# Shaping a minibinder for a PCI domain-containing protein

The target is a PCI domain-containing protein from the Asgard group.

Target sequence: MARKPKVKRINCKKCGESWLPTEVPTNKEWTKMAPMPDSEGRVTIMMMATWSCPSCGKSTMGLKGKYKDEGTTGPSKKERIVEFIEKSDKKIPLTDIAAELTLSEENVEKALNAFVKMKTISGKIEDGYFIKE

Starting binder sequence: SIRRRYRRYRRRIMRLFRLLKRVERHMSERLFMELRARLYDLLSRLDEAIEMYKYYKEEYENPEEALKDIMEEMILIGLEISDAEKEIRRFQ

Structure prediction before any mutation:
């Protein structure tokens, strides 16, 4: 079965006209990809394009599509942090989190404080531990 | 802003590539290639984050949750840049 890219409508900022990436001929197309594969061998390929708005002619850039090549997908570092904390006991040594994320302990503390402020996780840091809730 | 953070981080990464090349002779080939791969990974993730920011800003009427995901990734990238910088500067 063919893999479908995720596709959103392109909106002209000038006049509000809207089209699907396939409805209007592109002026220019190019791809961007990560310079290196992830640990699972996957490469993210972003298909970029420009269009001329069919109503007003304004040049509009957008994402034509996006996909990863075949291979296994690993969780992002953010997803690993959240999952690790969810699976852990109420009181988690910062050293355990640092080892999980391959970050220095100093920077783990900064990351956790930022994620608490953003409400990504719930807890506080106390005496070298992250206390859930 | 996300755009300002992107420009700042990209400048730091490019500066670190130059520093790494300058101190290459003071480290093993394995360590040099490992650090270089880490910088490439950071650059790739940073460039993807800004393209996803542009995508969500343009395509969604209420992109707040998607922009939060992007900011979380940017925060991690910045901290990893700091870690990489500390390791490279040990060879100056």
């Amino acid at each position: 079965m063919a893999r479908k890219p995720k596709v959103k409508r392109i909106n002209c900022k000038k006049c509000g006209e809207s089209w699907l990436p396939t409805e209007v001929p592109t002026n220019k197309e190019w791809t961007k990809m990560a310079p290196m594969p992830d640990s699972e061998g996957r490469v993210t390929i972003m298909m970029m394009a420009t269009w001329s708005c069919p109503s007003c002619g304004k040049s509009t850039m957008g994402l034509k599509g996006k996909y990863k090549d075949e291979g296994t997908t690993g969780p992002s570092k953010k997803e690993r942090i959240v999952e690790f904390i969810e699976k852990s006991d109420k009181k988690i040594p910062l050293t355990d989190i640092a080892a999980e994320l391959t970050l220095s302990e100093e920077n783990v503390e900064k990351a956790l404080n930022a994620f608490v402020k953003m409400k990504t996780i719930s807890g506080k840091i106390e005496d070298g531990y992250f206390i859930k809730e | 802003s996300i755009r300002r953070r992107y420009r700042r981080y990209r400048r730091r990464i490019m500066r670190l590539f130059r520093l790494l090349k300058r101190v290459e002779r003071h480290m093993s080939e394995r360590l040099f290639m490992e650090l270089r791969a880490r910088l490439y990974d950071l650059l790739s993730r940073l460039d993807e984050a800004i393209e996803m920011y542009k995508y969500y800003k343009e395509e969604y009427e209420n992109p707040e949750e998607a922009l939060k995901d992007i900011m979380e990734e940017m925060i991690l990238i910045g901290l990893e840049i700091s870690d990489a910088e500390k390791e490279i500067r040990r060879f100056q």

All structures and binding outcomes here are computational predictions, and none has been measured.

## The middle of binder helix 3

The first variant is E51R/E72D/L76W. Binder Glu51 rests on target Met46, binder Glu72 forms a salt bridge with target Lys78 and a hydrogen bond with target Thr120, and binder Leu76 lies against target Lys77, Lys78, Ile81 and Phe115. The predicted outcome is a large loss of affinity. The binder can no longer be placed reliably on the target. Tryptophan may be too bulky or aspartate too short, but the effects cannot be separated, and the starting design stays.

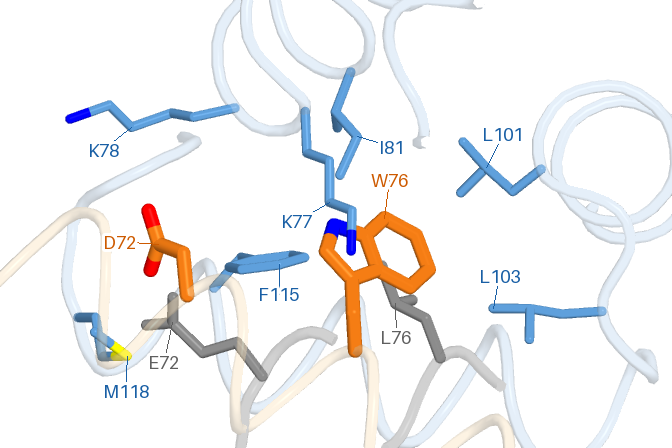
L76W and E72D near target Lys78, Ile81 and Phe115, with old side chains gray, new ones orange and target residues blue. The close-ups each come from a single predicted structure, whose polar contacts are dashed; the text counts only contacts that most of the models share.

D69Y replaces an aspartate that pairs with target Lys78. Benchmarked against the starting design, it ranks about equally for predicted binding and is not kept. In a shifted pose, the tyrosine touches target Pro35 and Lys78 and hydrogen-bonds to target Ser76, while binder helix 2 adds contacts. These gains may simply offset the lost salt bridge.

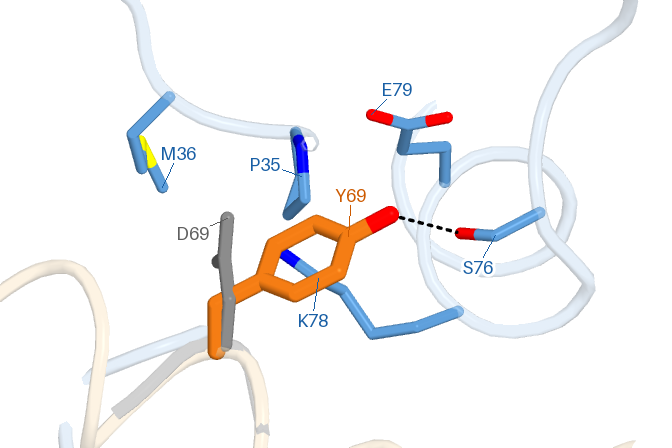
D69Y near target Pro35, Ser76 and Lys78, with the old binder laid onto the new pose.

In Y55F/E59L/M71A/L76Y, binder Tyr55 has no steady partner and Glu59 only grazes target Lys8, whereas binder Met71 and Leu76 cover target Met118 and Phe115. Modelled binding drops sharply, and the variant is discarded. No dependable pose emerges. Alanine plausibly leaves a gap at this hydrophobic patch, or tyrosine crowds it.

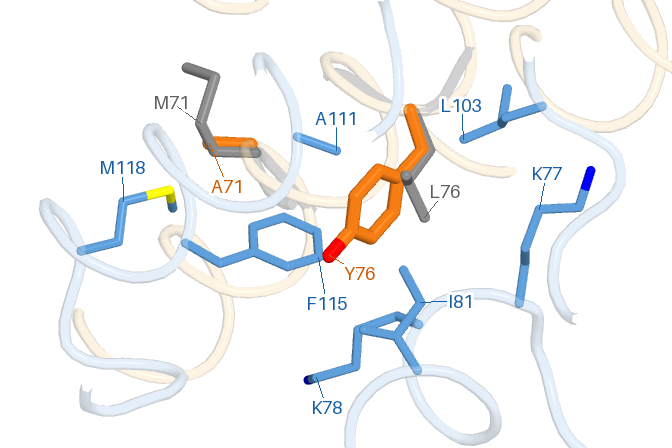
L76Y and M71A near target Phe115 and Met118, with the variant laid onto the earlier pose.

## The target loop at Leu103 and its surroundings

E80W changes a glutamate that touches target Leu103 and forms a salt bridge with target Lys77. Per the model, binding moves strongly upward, making this the best design so far. The tryptophan still touches both residues and hydrogen-bonds to the backbone at target Leu101 and Thr102. Its indole offers a broad nonpolar face together with an NH donor, which probably suits a loop presenting both a leucine and backbone carbonyls. The pose also shifts, giving binder helix 2 new contacts.

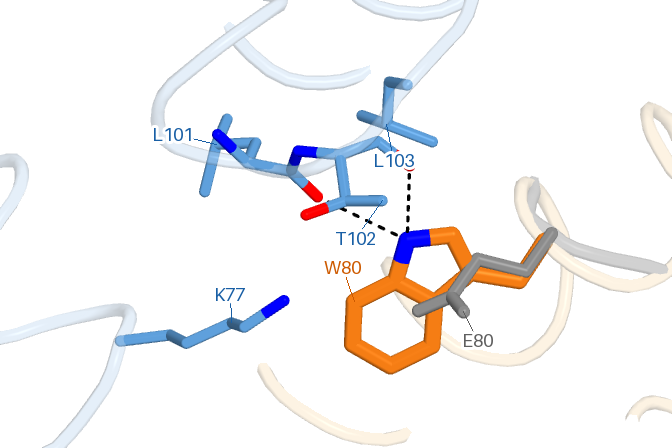
E80W beside target Lys77, Leu101, Thr102 and Leu103, with the old binder laid onto the new pose.

E58S/L76I/K86R builds on that design. Binder Glu58 and Lys86 pair with target Lys8 and Glu106, respectively, and binder Leu76 now sits against target Leu101 and Phe115. This variant is predicted to grip the target far worse and is dropped. Serine loses its salt bridge, while isoleucine and arginine keep the same partners. The missing charge pair may matter, as may isoleucine's branch next to the backbone: touching the same residues does not guarantee the same fit.

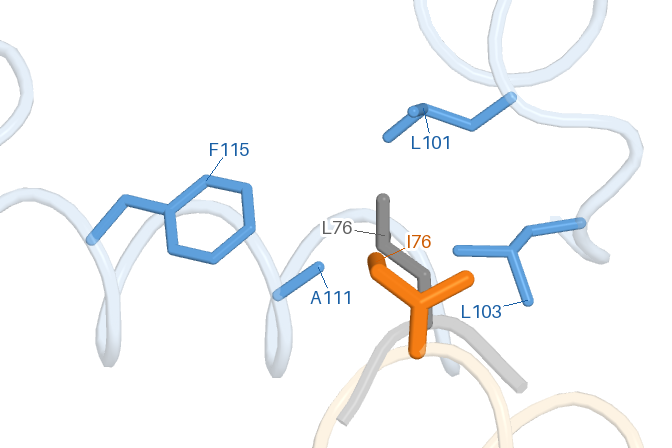
L76I among target Leu101, Leu103, Ala111 and Phe115.

## Binder helix 2 and the polar edges of helix 3

In R12L/E48Y/E61W/S82E, the best-connected old residue is binder Glu48, which bonds to target Trp30 and Lys32. Binder Ser82 brushes target Asn107, and the other two have no steady partner. The prediction marks this as probably a better binder, and all four mutations are carried forward. The new Glu82 forms a salt bridge with target Lys110, binder Tyr48 leans on target Met46, and binder Trp61 grazes target Lys6, while the leucine makes no lasting contact. The salt bridge is an attractive explanation, but helix 2 also rearranges its contacts, and no mutation is isolated.

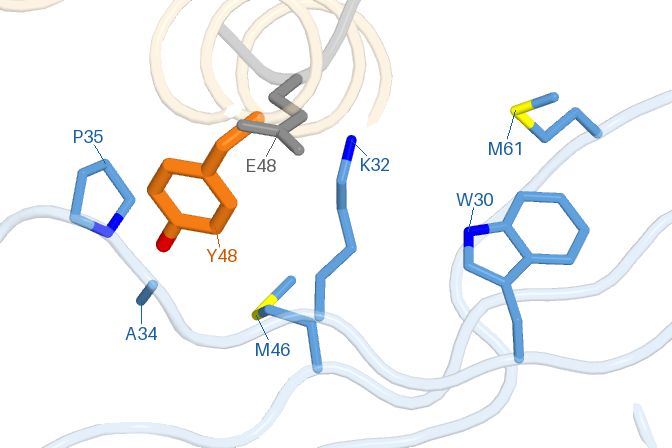
E48Y near target Trp30, Lys32 and Met46.

D69Y returns in this new background, where binder Asp69 has no stable contact. The predicted outcome is essentially no change in affinity, so the aspartate stays. The tyrosine reaches target Pro35 and Arg80 and other contacts form, but binder Tyr55 leaves target Lys8. Added contacts do not automatically improve a design.

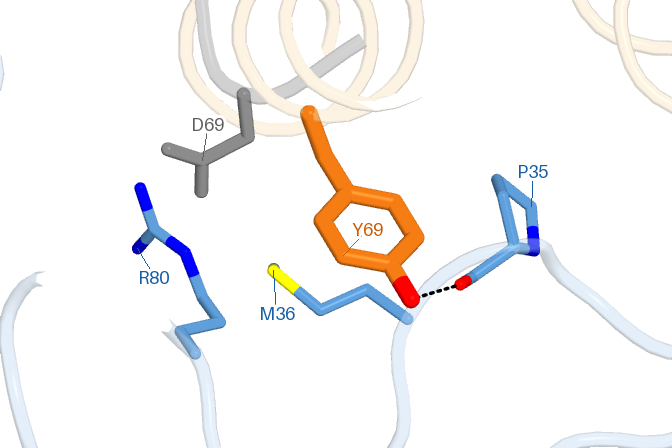
D69Y beside target Pro35, Met36 and Arg80.

E72Q/W80E/E82S alters the glutamate that hydrogen-bonds to target Thr120, the tryptophan on the target's Leu103 loop and the glutamate paired with target Lys110. Against the best design so far, it ranks lower for predicted binding and is set aside. In a different pose, glutamine keeps the bond to target Thr120 and adds one to target Lys78, while the other two positions return to their starting contacts. Losing the loop's backbone bonds and the bridge to target Lys110 probably contributes.

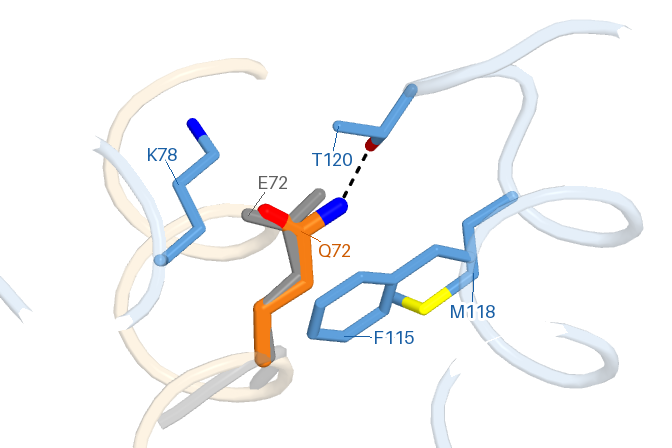
E72Q near target Lys78, Phe115, Met118 and Thr120, with the old binder laid onto the new pose.

I50R changes a helix 2 residue with no lasting target contact. Binding holds steady, per the model, and the mutation is not adopted. The arginine finds no partner either, which likely explains the indifference, although binder Met52 picks up target Met36.

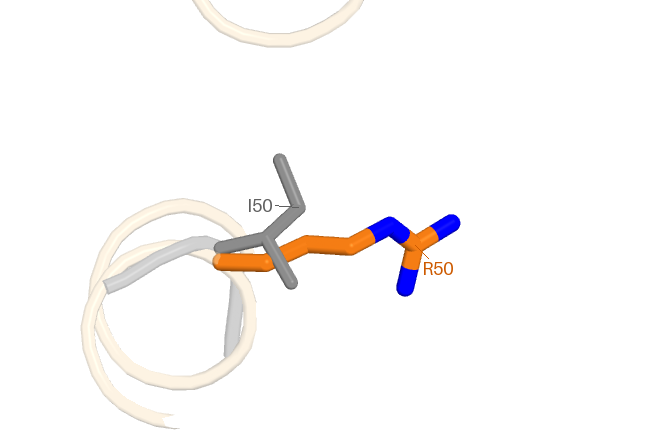
I50R, with the old binder laid onto the new pose and no target residue close enough to draw.

## The target surface from Ser104 to Ala114

R3L/M52S/D83A replaces binder Arg3, which has no steady partner, Met52, which touches target Met46, and Asp83. That aspartate hydrogen-bonds to the backbone and side chain of target Ser104 and to target Asn107. Computed binding moves steeply downward, and the variant is rejected. It has no trustworthy pose. Alanine's side chain cannot make those hydrogen bonds, a likely cause, though the other mutations may contribute.

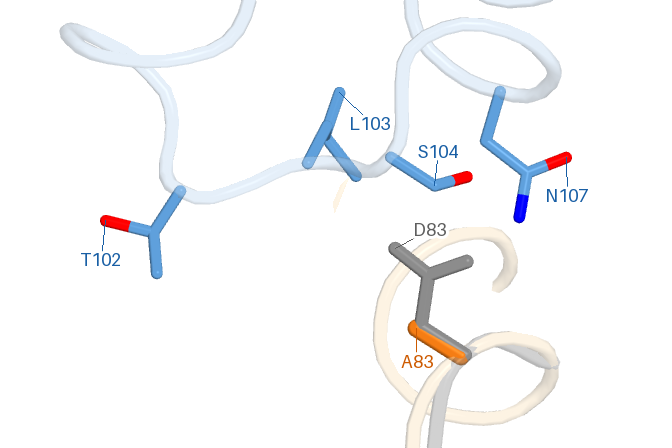
D83A near target Ser104 and Asn107, with the variant laid onto the earlier pose.

In W61E/E82K/E85Y, binder Trp61 starts in faint contact with target Lys6, binder Glu82 pairs with target Lys110, and binder Glu85 is unengaged. This variant is expected to grip the target worse and is not kept. Neither the new glutamate nor the tyrosine finds a partner, and the lysine sits close to target Lys110. Turning attraction into repulsion is the simplest reading.

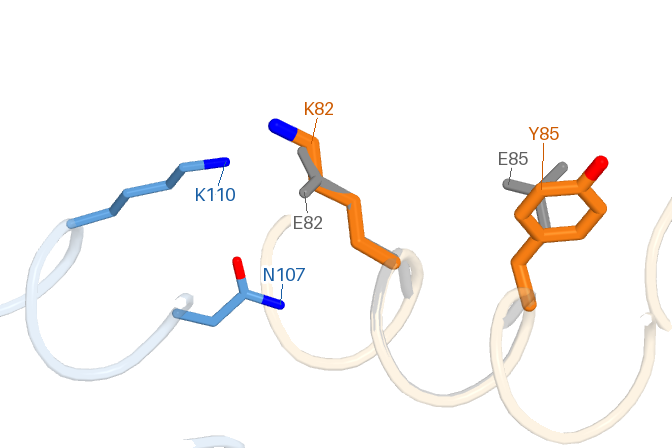
E82K and E85Y with target Asn107 and Lys110, the old binder laid onto the new pose.

R3D/I75Y/E82D changes the unengaged binder Arg3, the isoleucine facing target Ala114 and, again, the partner of target Lys110. By prediction this is probably a much worse binder, so it is discarded. The pose is different, with tyrosine still on target Ala114 and binder Asp82 bonding to target Asn107 instead of Lys110. The ring may be too large for this close approach, and aspartate too short for the salt bridge.

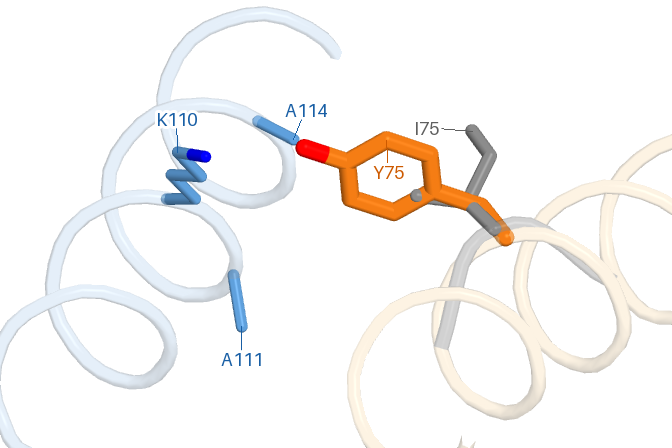
I75Y near target Lys110, Ala111 and Ala114, with the old binder laid onto the new pose.

## Around target Phe115, Met118 and Thr120

R45Y/E59Q/K68S/D69Y involves only peripheral residues. Binder Arg45 and Asp69 have no steady partners, Glu59 skims target Lys6 and Lys8, and binder Lys68 skims target Met118, Lys119 and Thr120. The predicted outcome is a large loss of affinity, and nothing is kept. The new side chains make faint contact at most, while binder Met71 loses target Met118 and binder Tyr55 loses target Lys8. The mutated residues' own contacts do not explain so large a fall.

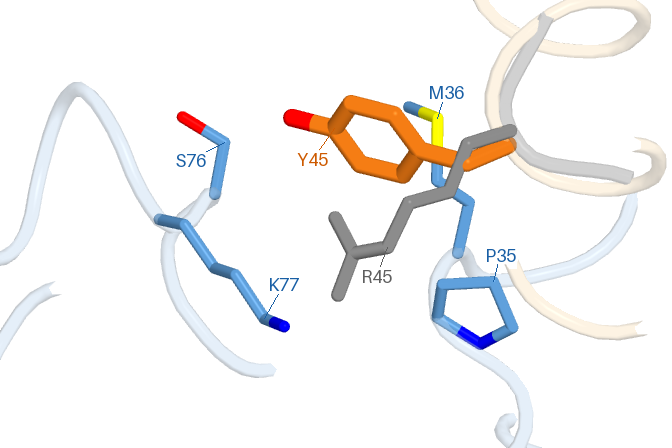
R45Y near target Pro35, Met36, Ser76 and Lys77, with the old binder laid onto the new pose.

Y48K/E72F/L76Y/D83I replaces the tyrosine on target Met46, two residues lying against target Phe115, and the aspartate bonded to target Ser104 and Asn107. Compared with the best design so far, it ranks far lower for predicted binding and is dropped. The model finds no convincing placement. Lost hydrogen bonds at binder positions 72 and 83 and crowding by two new rings could each be responsible.

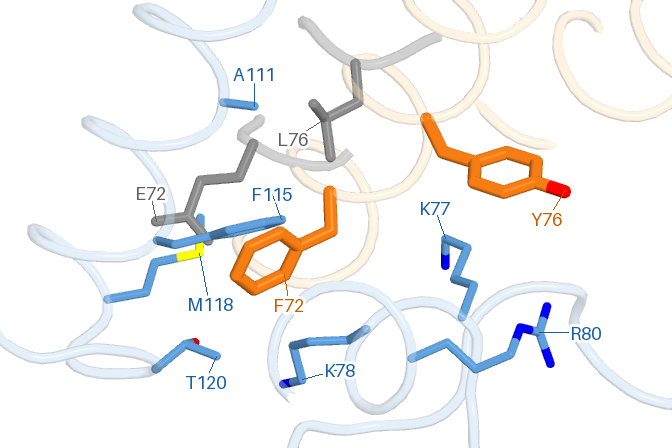
E72F and L76Y near target Lys78, Phe115, Met118 and Thr120.

E72K alone reverses the charge of the glutamate that lies along target Phe115 and Met118 and hydrogen-bonds to target Thr120. Binding drops, per the model, so glutamate stays. Lysine touches the same residues but lacks the hydrogen bond, and some contacts elsewhere slip. This suggests that the carboxylate matters as well as the carbon chain beneath it.

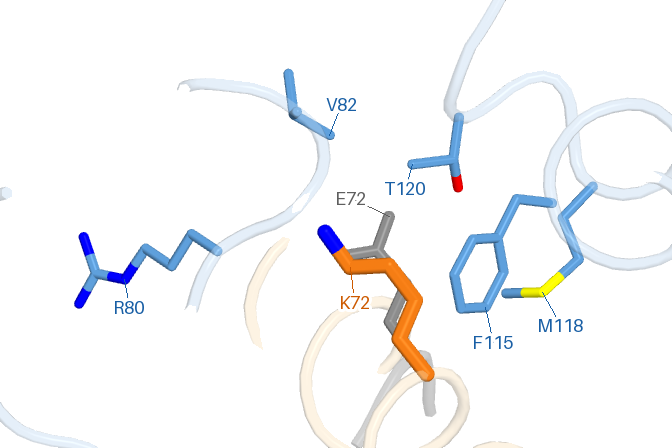
E72K among target Arg80, Phe115, Met118 and Thr120.

## The two ends of binder helix 3

In Y55E/A66P/L79G/W80E, binder Tyr55 starts against target Lys8 and Leu63, and binder Ala66 has no steady partner. Binder Leu79 nestles among target Asn107, Lys110 and Ala111, while binder Trp80 holds the target loop. Predicted binding moves far downward, and the variant is rejected. Position 55 loses its contacts, glycine retains only the backbone hydrogen bond to target Asn107, and binder Glu80 trades the loop's backbone for a bridge to target Lys77. Proline and glycine also tend to destabilize helices, which may compound these losses.

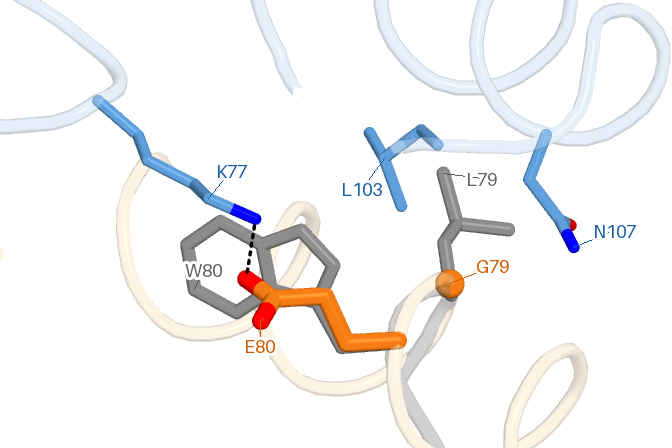
W80E and L79G near target Lys77, Leu103 and Asn107, with the old binder laid onto the new pose.

Y55G/N62D/D69Y removes that same tyrosine from target Lys8 and Leu63 and changes two residues without stable contacts. This variant is predicted to grip the target better and becomes the best design so far. Neither the glycine nor the aspartate engages the target, but in the shifted pose binder Tyr69 lies against target Arg80, which also gains salt bridges from binder Glu65 and Glu72. An aromatic ring and nearby carboxylates suit arginine's flat, positive tip. D69Y alone is neutral in both earlier tests, so the gain probably depends on its companions, perhaps because they let the binder settle differently.

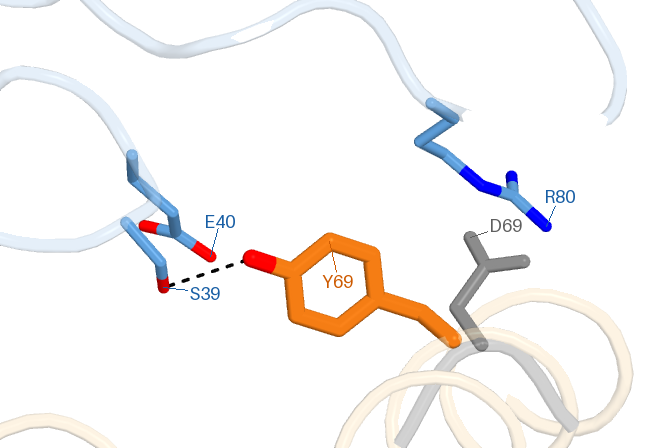
D69Y near target Ser39, Glu40 and Arg80, with the old binder laid onto the new pose.

D83V changes only the aspartate bonded to target Ser104 and Asn107. The model marks this as probably a far worse binder, and aspartate is retained. No reliable pose remains. Valine is similar in size but its side chain accepts no hydrogen bonds, so this polar network is the likely loss. The variants carrying alanine or isoleucine here fit that reading.

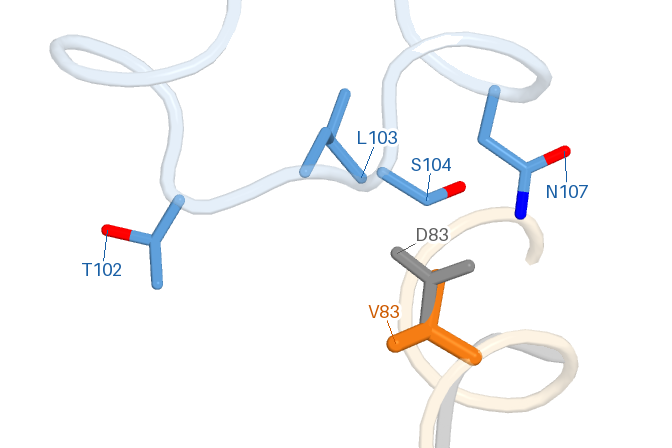
D83V near target Ser104 and Asn107, with the variant laid onto the earlier pose.

K68D/W80L/E82D changes a lysine that now brushes target Arg80, the tryptophan on the target loop and the glutamate paired with target Lys110. The predicted outcome is a loss of affinity, and the variant is not kept. Binder Asp68 makes only glancing contact, leucine reaches target Leu103 without the backbone hydrogen bonds, and binder Asp82 again turns to target Asn107. Binder Glu65 also loses target Arg80. The missing polar contacts probably share the blame.

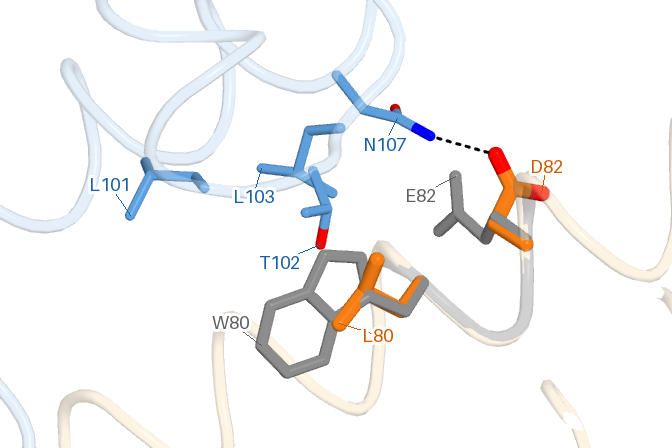
W80L and E82D near target Leu101, Thr102, Leu103 and Asn107, with the old binder laid onto the new pose.

## The whole interface

The best design overall carries R12L/E48Y/Y55G/E61W/N62D/D69Y/E80W/S82E. It ranks far above the start for predicted binding, and its interface is modelled with confidence.

Final binder sequence: SIRRRYRRYRRLIMRLFRLLKRVERHMSERLFMELRARLYDLLSRLDYAIEMYKGYKEEYWDPEEALKYIMEEMILIGLWIEDAEKEIRRFQ

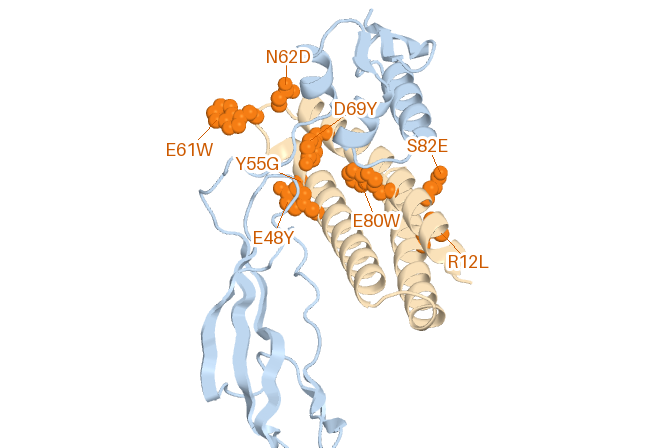
The final complex, with the target pale blue, the binder pale orange and side chains that differ from the start as orange spheres.

The predictions favor an interface carried by binder helix 3, with the clearest evidence coming from single mutations. They favor tryptophan at position 80, to cover target Leu103 and bond to the neighboring backbone, and aspartate at 83, for target Ser104 and Asn107. At position 72 they prefer glutamate to lysine, and that glutamate ends up paired with target Arg80.

Less directly, they favor keeping binder Met71, Ile75, Leu76 and Leu79 as a nonpolar strip against target Leu101, Ala111, Ala114, Phe115 and Met118. Complementary side chains surround this strip: binder Glu82 for target Lys110, binder Lys86 for target Glu106, and binder Glu65 and Tyr69 for target Arg80. Helix 2 changes partners from pose to pose and offers less dependable guidance.

The predictions argue against nonpolar residues at binder position 83, lysine at 72 or 82, and shortening Glu82 to aspartate. They also disfavor aromatic rings or very small residues in the nonpolar strip, although the evidence there and at position 82 comes only from combined mutations.